Refining a nanobody against an NTF2 family protein

The starting design is a nanobody that sits with its CDR3 against the helices and strands of its target, a nuclear transport factor 2 (NTF2) family protein from Bacteroidota, while CDR1 reaches the target's C-terminal tail. The structures and binding effects described here are plausible, but all are computed, not measured.

Target sequence: MTDNEIKEQLDGMLTMVHNGEILEAIDKYYHDELVTQEGVNGEPLVGGKKAYLEGYKEFLENMSRVTTFKGTPGLTGVNVSTIGWELDFDNKLPQWGTVNFNELAVQEWKDGKIYRETYFYKPE

Starting nanobody: QVQLVESGGGLVQAGGSLRLSCAASGSIFGYFPVGWYRQAPGKQRELVAAISSEGRTKYADSVKGRFTLSRDNAKNTVYLQMNSLKPEDTAVYYCNVFWIRNYWGQGTQVTVSS

In silico complex, binder last:
């Protein structure tokens, strides 16, 4: 895919996410054989889009008050894109507190879908 | 590099003790709560204990008073101290974070003989 085609797909996806259609956006824009990875040294997760959706369903069930759930598109190139994610939300159980978390997601595209997603965030 | 590594399982007699460890590569633990889960043969995985990023804990009724969860931020590790073990505690034990990308490891087997 060209960088312009990827920009259009990202705009569509982020519109769905910001409208609260997160699971639907993943189903539409992510490849069935999705591979996720934490940083360049993390081991790639097998299990594809199905496992990713299951994790997301559980995650969304644990959120109670969402202050921020925002994705900002970054640079794009041939079969590559980036999104800066900003999250600020309460866990449903008050004893587990609030999450404030920022990460960079780097996508590789295959067959018109996000096939690999690699995540980068500040070490603690 | 593995995301979460469970260790410390083994065979123990009833009434004994084990300490499980959950270590993360990368610094994901500091941002999110961490849970210990167990799965016995033919049963669904159940949450046993959880600890917040600030150190607050919660336990399943079946283990309350016997299990103690702690967090060592310097080692990026969470521990489950299991005392007064019963045959009913026999299971594979897993740790995981309360996060979108909850990567399950292979777990650590705990077997309690009578």
């Amino acid at each position: 895919m060209t960088d312009n085609e990827i920009k259009e797909q990202l705009d569509g996806m982020l519109t769905m996410v910001h409208n609260g259609e997160i699971l639907e956006a993943i189903d539409k824009y992510y490849h069935d054989e999705l591979v996720t990875q934490e940083g360049v040294n993390g081991e790639p997760l097998v299990g594809g889009k199905k496992a990713y959706l299951e994790g997301y369903k559980e995650f969304l069930e644990n959120m109670s008050r969402v202050t921020t759930f925002k994705g900002t598109p970054g640079l794009t190139g041939v079969n590559v894109s980036t999104i800066g994610w900003e999250l600020d939300f309460d866990n449903k159980l008050p004893q587990w507190g609030t999450v404030n978390f920022n990460e960079l997601a780097v996508q590789e595209w295959k067959d018109g879908k996000i096939y690999r997603e690699t995540y980068f965030y500040k070490p603690e | 590099q593995v995301q979460l590594v469970e260790s410390g399982g083994g065979l123990v007699q009833a009434g004994g003790s084990l300490r499980l460890s959950c270590a993360a590569s990368g610094s994901i633990f500091g941002y999110f709560p961490v849970g210990w889960y167990r799965q016995a043969p033919g049963k669904q995985r159940e949450l046993v204990a959880a600890i917040s990023s600030e150190g607050r804990t919660k336990y399943a009724d079946s283990v309350k008073g016997r299990f103690t969860l702690s967090r060592d931020n310097a080692k990026n590790t969470v521990y489950l101290q299991m005392n007064s073990l019963k045959p009913e505690d026999t299971a594979v034990y897993y740790c995981n974070v309360f996060w979108i990308r909850n990567y399950w490891g292979q777990g650590t087997q705990v077997t309690v003989s009578s």

Numbering runs sequentially along each chain, not by an antibody scheme. In the binder's CDR3, Trp99 and Ile100 lie against target Phe59, and Arg101 forms salt bridges with target Glu38 and Glu103. Binder Pro33, Leu47, Ala50, Ser52 and Phe98 gather around target Trp96. Every swap is in the binder, and each variant is built on and compared with the running best, initially this design.

The first variant carries Y31V and S53R. Predicted verdict: a loss. Binder Tyr31 had rested on target Phe101 and Glu124 and hydrogen-bonded to the backbone of Lys122, while Ser53 had no lasting partner. The variant has no reliable modelled placement, so neither swap can be singled out.

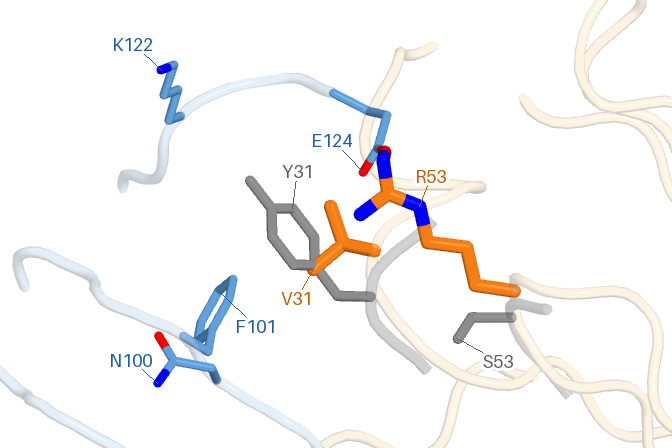
Y31V and S53R near target Asn100, Phe101, Lys122 and Glu124, with old side chains gray, new ones orange and target residues blue. Each close-up shows one of several predicted models, with close polar atoms joined by dashes; the discussion ignores those that don't recur across predictions.

I28F with R101K is expected to lower affinity. Binder Ile28 had touched target Tyr121, and Arg101 had paired with two glutamates beside target Tyr52 and Tyr119. Lysine keeps the charge but lacks arginine's flat, multi-donor tip. That may matter, though the new pose is too uncertain to tell.

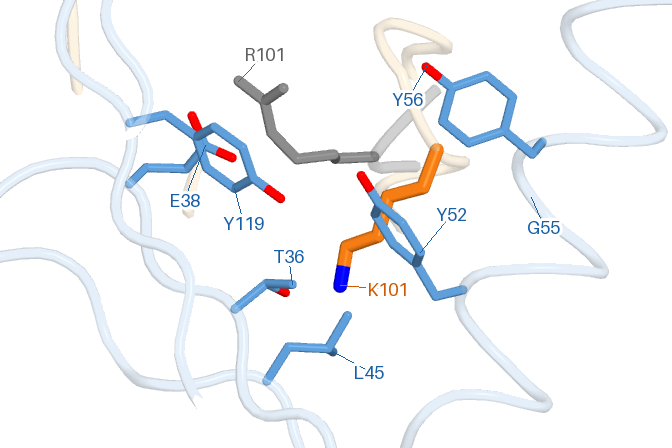
R101K laid onto the earlier pose, near target Glu38, Tyr52 and Tyr119.

R101V and Y103F together make the nanobody bind worse, by prediction. No dependable pose emerges. Valine cannot form salt bridges, and phenylalanine lacks the hydroxyl of binder Tyr103, which had hydrogen-bonded to target Glu38. That glutamate plausibly loses both polar partners.

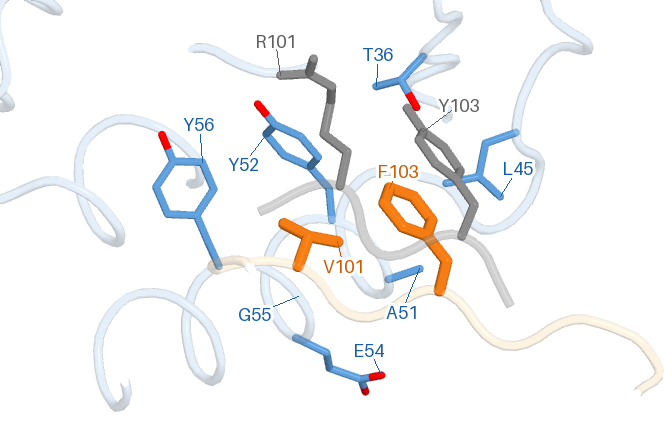
R101V and Y103F laid onto the earlier pose, near target Leu45, Tyr52 and Tyr56.

Three swaps come next: S53R, F98N and W99S. The predicted outcome is an improvement, and this becomes the running best. Binder Arg53 now hydrogen-bonds to target Asn100. Asn98 keeps the old phenylalanine's contact with target Trp96 and adds hydrogen bonds to target Asn62 and Asn91, suggesting that a small amide suits this partly polar spot. Ser99 only grazes target Phe59, giving up the tryptophan's broad packing. The credit belongs to the set.

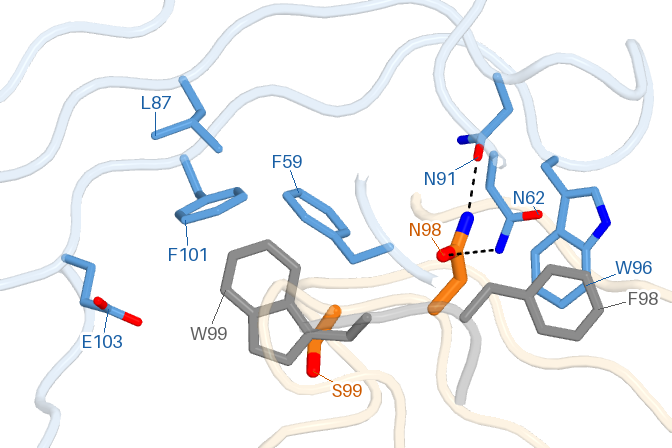
F98N and W99S among target Phe59, Asn62, Asn91 and Trp96.

For V34W, S52E and K58Q, the computed verdict is a large loss. Binder Val34 had brushed target Trp96, Lys58 had leaned on target Gln95, and Ser52 had no regular contact. Position 34 usually faces a nanobody's core, where tryptophan could be too bulky, but there is no trustworthy pose to check.

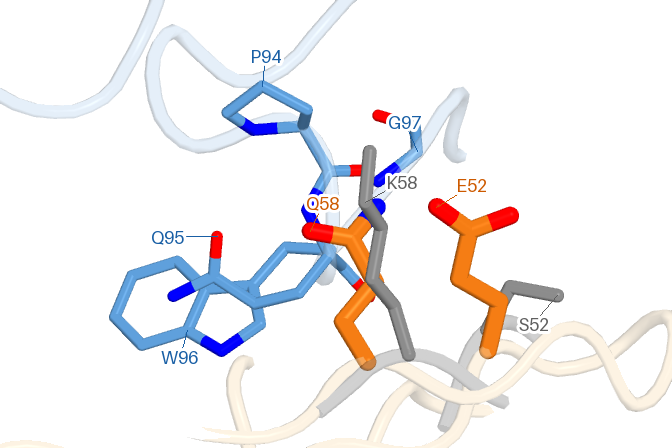
K58Q and S52E near target Gln95, Trp96 and Gly97.

S52E, R56E and I100V are expected to leave affinity about intact, and the running best stands. Binder Glu52 skims target Trp96 and Gly97, and position 56 stays unengaged. Val100 loses the isoleucine's reach to target Leu87 but still meets Tyr56, Phe59 and Phe101, so a smaller hydrophobic residue seems adequate. S52E is evidently tolerable in this company.

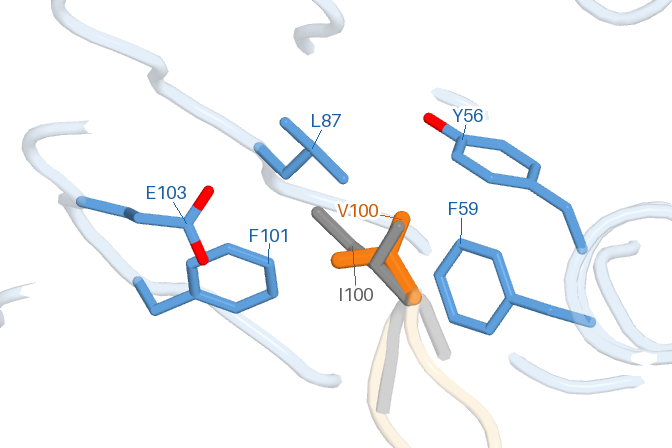
I100V among target Tyr56, Phe59, Leu87 and Phe101.

I28L and N96S make the modelled binding far worse. Binder Ile28 had lain against target Glu38, and binder Asn96 had only just reached target Trp96. The variant cannot be placed with confidence, and these modest contacts do not explain so large a drop.

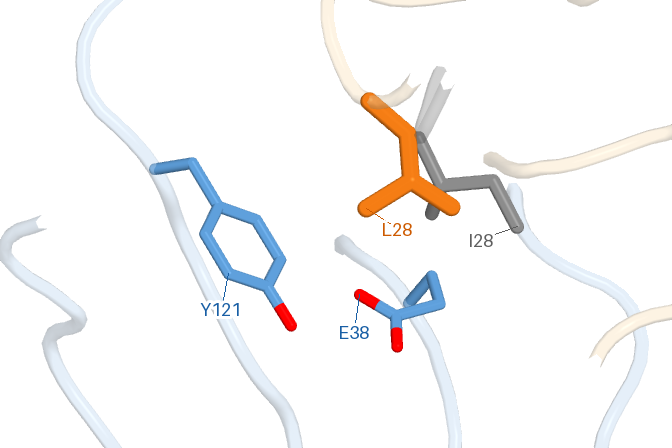
I28L near target Glu38 and Tyr121.

The binder next receives V34S and I100P. The prediction is a large improvement, giving a new running best. Ser34, like valine, hardly meets target Trp96. Pro100 stays on target Tyr56 and Phe59 but lets go of Leu87 and Phe101, while binder Tyr31 regains target Phe101 and its bond to the Lys122 backbone. Proline may hold CDR3 in a suitable bend while offering the aromatics a nonpolar ring, though its effect is not separated from the serine's.

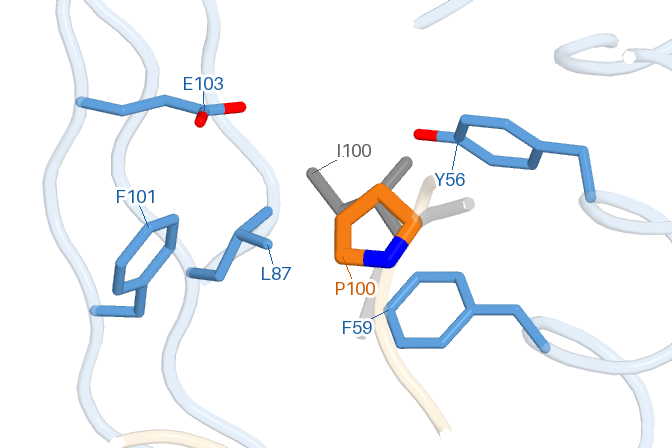
I100P near target Tyr56, Phe59, Leu87 and Phe101.

R53S and N98A receive a predicted verdict of loss. Binder Arg53, by now hydrogen-bonded to target Thr98, gives way to a serine with no stable contact. Ala98 still touches target Trp96 but cannot bond to Asn62. Losing polar links at both sites is a likely cause.

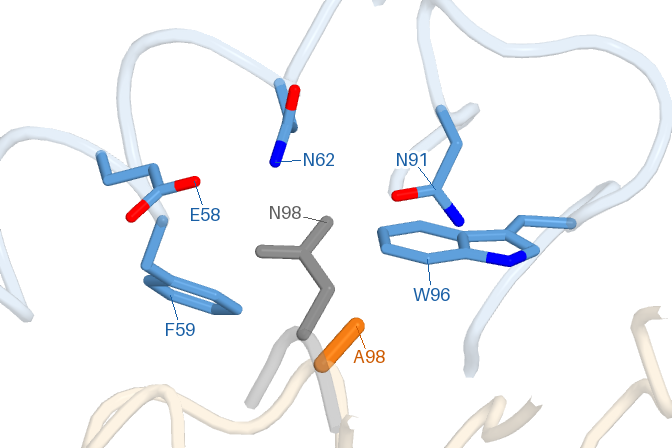
N98A near target Asn62, Asn91 and Trp96.

N98L, R101F and N102D are expected to lower affinity sharply. No credible pose remains. The swaps remove the amide that bonded to target Asn62 and the charge that paired with target Glu38 and Glu103. Binder Asn102 had also bonded to target Glu58, which an aspartate could repel.

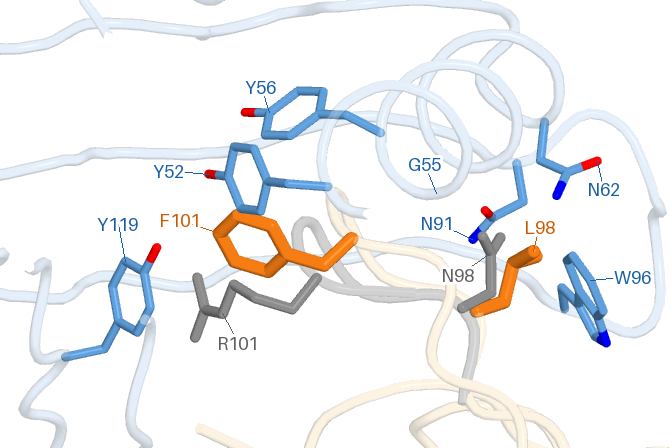
R101F and N98L laid onto the earlier pose, near target Tyr52, Asn62, Trp96 and Tyr119.

With S99N, P100R and R101L, the nanobody is predicted to bind far worse, and its placement is unresolved. Binder Ser99 had contributed little contact, but Pro100 had sat on target aromatics and Arg101 between acids. Shifting the charge one position along presumably mismatches both sites.

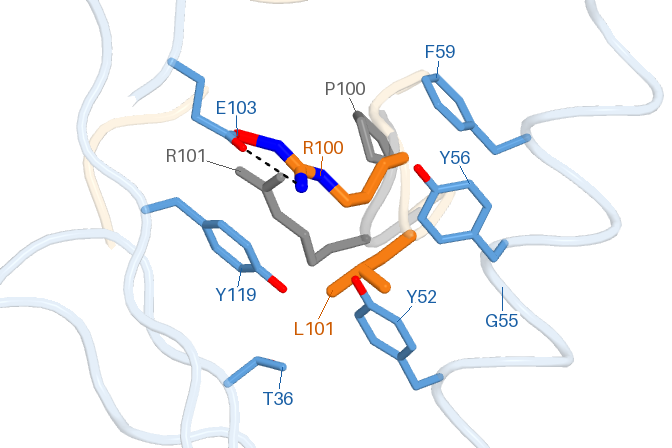
P100R and R101L near target Tyr56, Phe59, Glu103 and Tyr119.

Another variant introduces Y31L, P33A and R53L. The computed outcome is a steep decline, with no convincing pose. Three binder contacts change at once: Tyr31 along the target's tail, Pro33 on target Trp96 and Arg53 at target Thr98. Their separate costs are unknown.

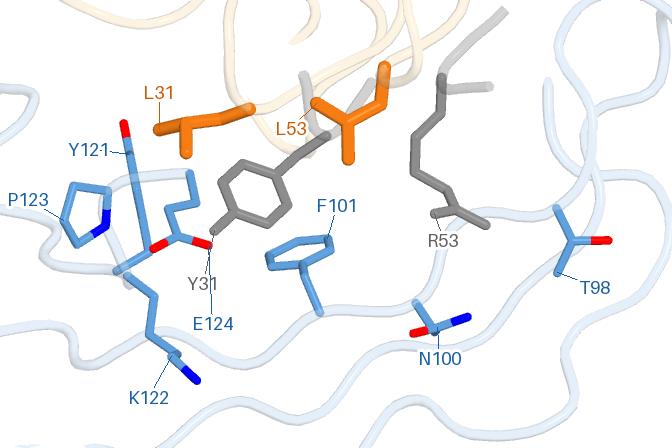
Y31L and R53L near target Thr98, Phe101, Tyr121 and Lys122.

For Y31F, F32L and S52T, the predicted verdict is a large loss. Binder Tyr31 had lined the tail, Phe32 had covered target Val99 and Phe101, and Ser52 had touched target Trp96. Leucine may cover that hydrophobic patch less well than a ring does, but the uncertain pose leaves this a guess.

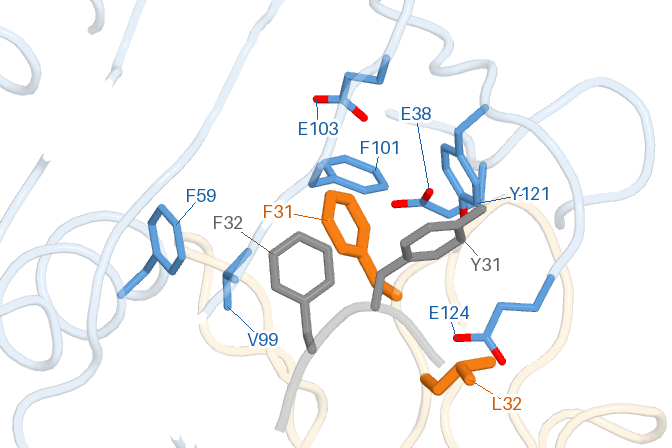
Y31F and F32L laid onto the earlier pose, near target Val99, Phe101 and Tyr121.

R53S, P100W and R101W are expected to cut affinity heavily. The variant finds no clear position. Beyond losing the bonds to target Thr98, it replaces a compact proline and the salt-bridging arginine with two bulky rings, which probably crowd the site and leave the target's acids unpaired.

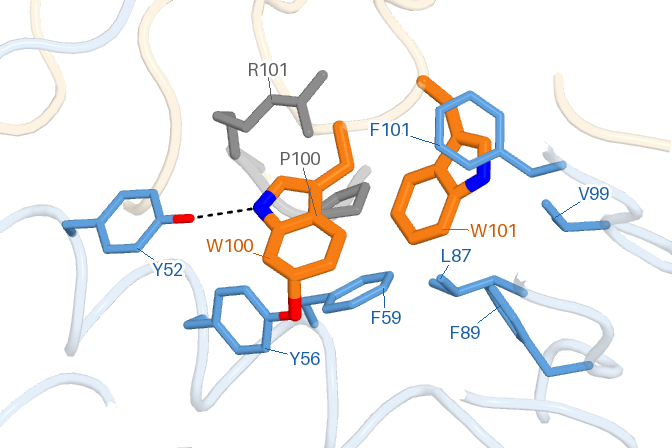
P100W and R101W near target Tyr52, Tyr56, Phe59 and Phe101.

N98L and Y103R make the nanobody a weaker binder in the model. Leu98 keeps target Trp96 but drops the hydrogen bond to Asn62. Arg103 merely grazes target Leu45, whereas the tyrosine had bonded to and rested on target Glu38. A positive charge near an acid does not guarantee a salt bridge.

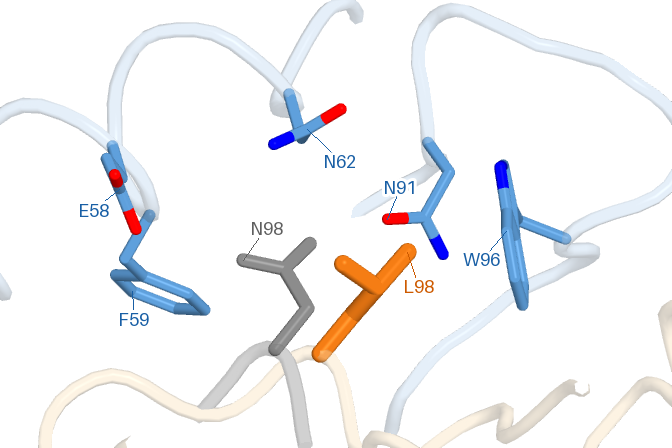
N98L near target Asn62, Asn91 and Trp96.

Y31N and Y103E are introduced together. The predicted outcome is essentially no change, so neither is kept. Binder Asn31 retains target Phe101 and the Lys122 backbone bond despite its smaller size. Glu103 in the binder loses target Glu38, but binder Val2 now touches that residue and Asn98 bonds to target Asn91, perhaps compensating. Neither tyrosine appears indispensable.

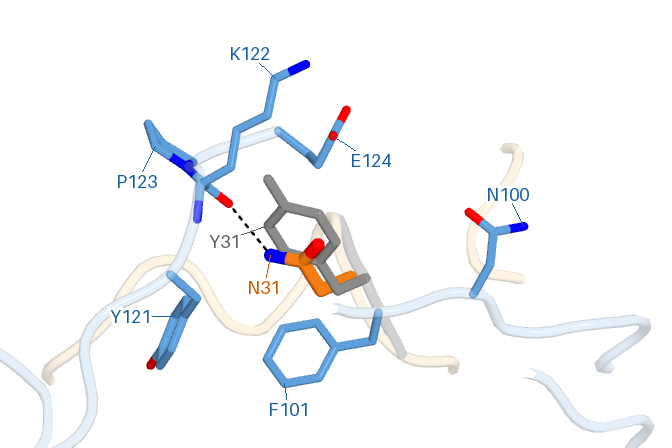
Y31N near target Phe101, Tyr121, Lys122 and Glu124.

Y31V and K58E earn a computed verdict of large gain, becoming the running best. Binder Val31 keeps only target Tyr121, and binder Glu58 leans on target Gln95 as lysine did. Around them, binder Ile28 picks up target Glu38, Phe32 picks up Tyr121, and Pro33 picks up Val99, while Asn98 loses its bond to target Asn62. A smaller residue may let CDR1 settle differently, but the contacts do not clearly explain the gain. Y31V also featured in the first variant, which lost, so context seems to matter.

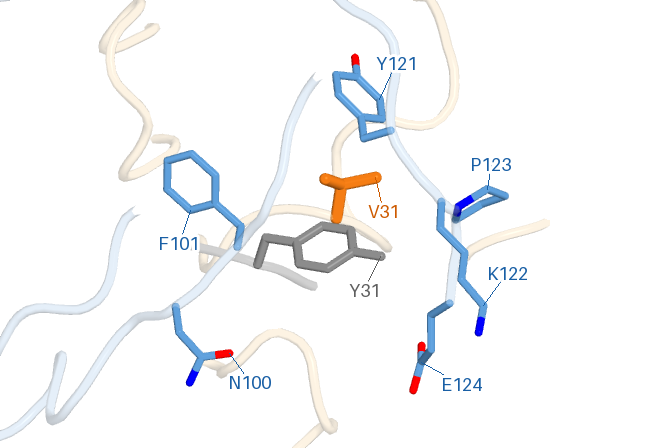
Y31V near target Phe101, Tyr121 and Lys122.

I28K, E58N and N98W are expected to lower affinity greatly. Binder Lys28 leaves target Glu38, and Asn58 stays on target Gln95. Trp98 keeps the Asn91 bond and the Trp96 contact while spreading onto target Glu58, Phe59 and Asn62. However, binder Tyr37 and Leu47 lose target Leu93, and Leu47 loses its backbone bond to Gln95. The bulky ring may pry the framework away.

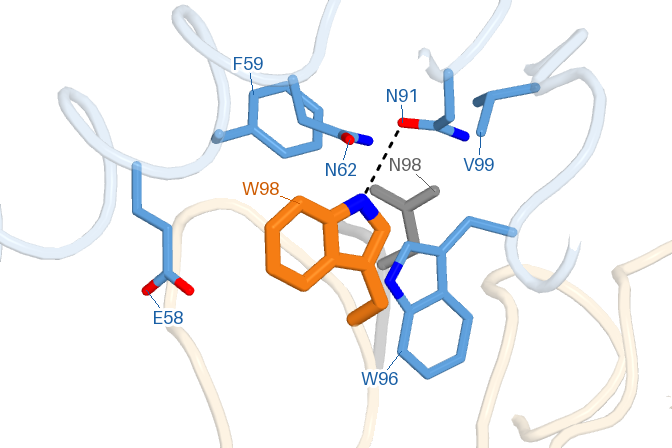
N98W among target Glu58, Phe59, Asn62, Asn91 and Trp96.

S34G and G35A make predicted binding far worse. Both positions had hardly touched target Trp96. Now binder Gly34 forms a backbone hydrogen bond to it and Ala35 presses against it, but binder Tyr37 loses its packing and hydrogen bond there, along with target Leu93. The added methyl group may take up room that the target's tryptophan needs, though the two swaps are not tested apart.

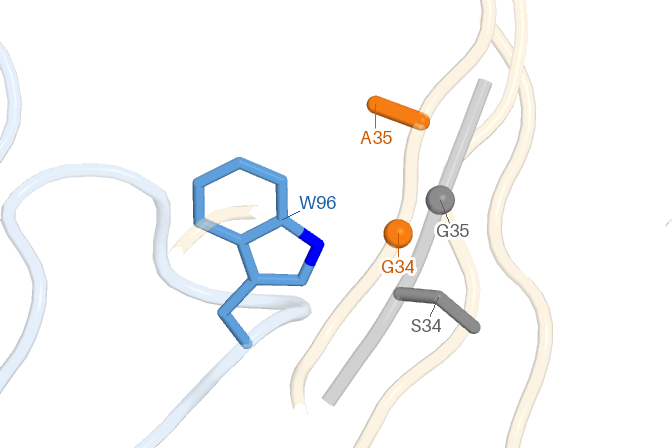
G35A and S34G beside target Trp96.

The overall best carries Y31V, V34S, S53R, K58E, F98N, W99S and I100P. It is predicted to bind far better than the starting design, with a confidently modelled interface.

Final nanobody: QVQLVESGGGLVQAGGSLRLSCAASGSIFGVFPSGWYRQAPGKQRELVAAISREGRTEYADSVKGRFTLSRDNAKNTVYLQMNSLKPEDTAVYYCNVNSPRNYWGQGTQVTVSS

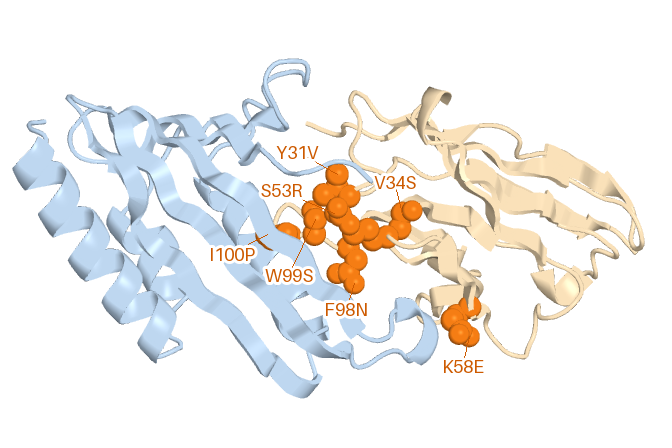
The final complex, with the target pale blue, the binder pale orange and side chains that differ from the start as orange spheres.

The predictions favor a binder that answers the target's acids and encloses its aromatics without crowding them. Arginine at binder position 101 pairs with target Glu38 and Glu103, and every variant replacing it fares worse, although always alongside other swaps. Binder Arg45, Asn102 and Trp104 supply charge and hydrogen bonds to target Glu58. Tyr103 bonds to target Glu38 but seems more negotiable.

Target Trp96 and its neighbors favor a cradle of binder Pro33, Tyr37, Leu47 and Ala50, with glycine at 35 and asparagine at 98, which also bonds to target Asn91. Target Tyr56, Phe59 and Phe101 suit a compact nonpolar residue at binder position 100, proline in the best design. In CDR1, Ile28 meets target Glu38, while Val31 and the ring of Phe32 meet target Tyr121. Ser34, Arg53, Glu58 and Ser99 in the binder arrive with improved variants, but their individual worth is unresolved.

The predictions argue against removing the charge at binder position 101, putting bulky residues at 98 or 100, and adding contacts around target Trp96 at the expense of the framework's hold on it.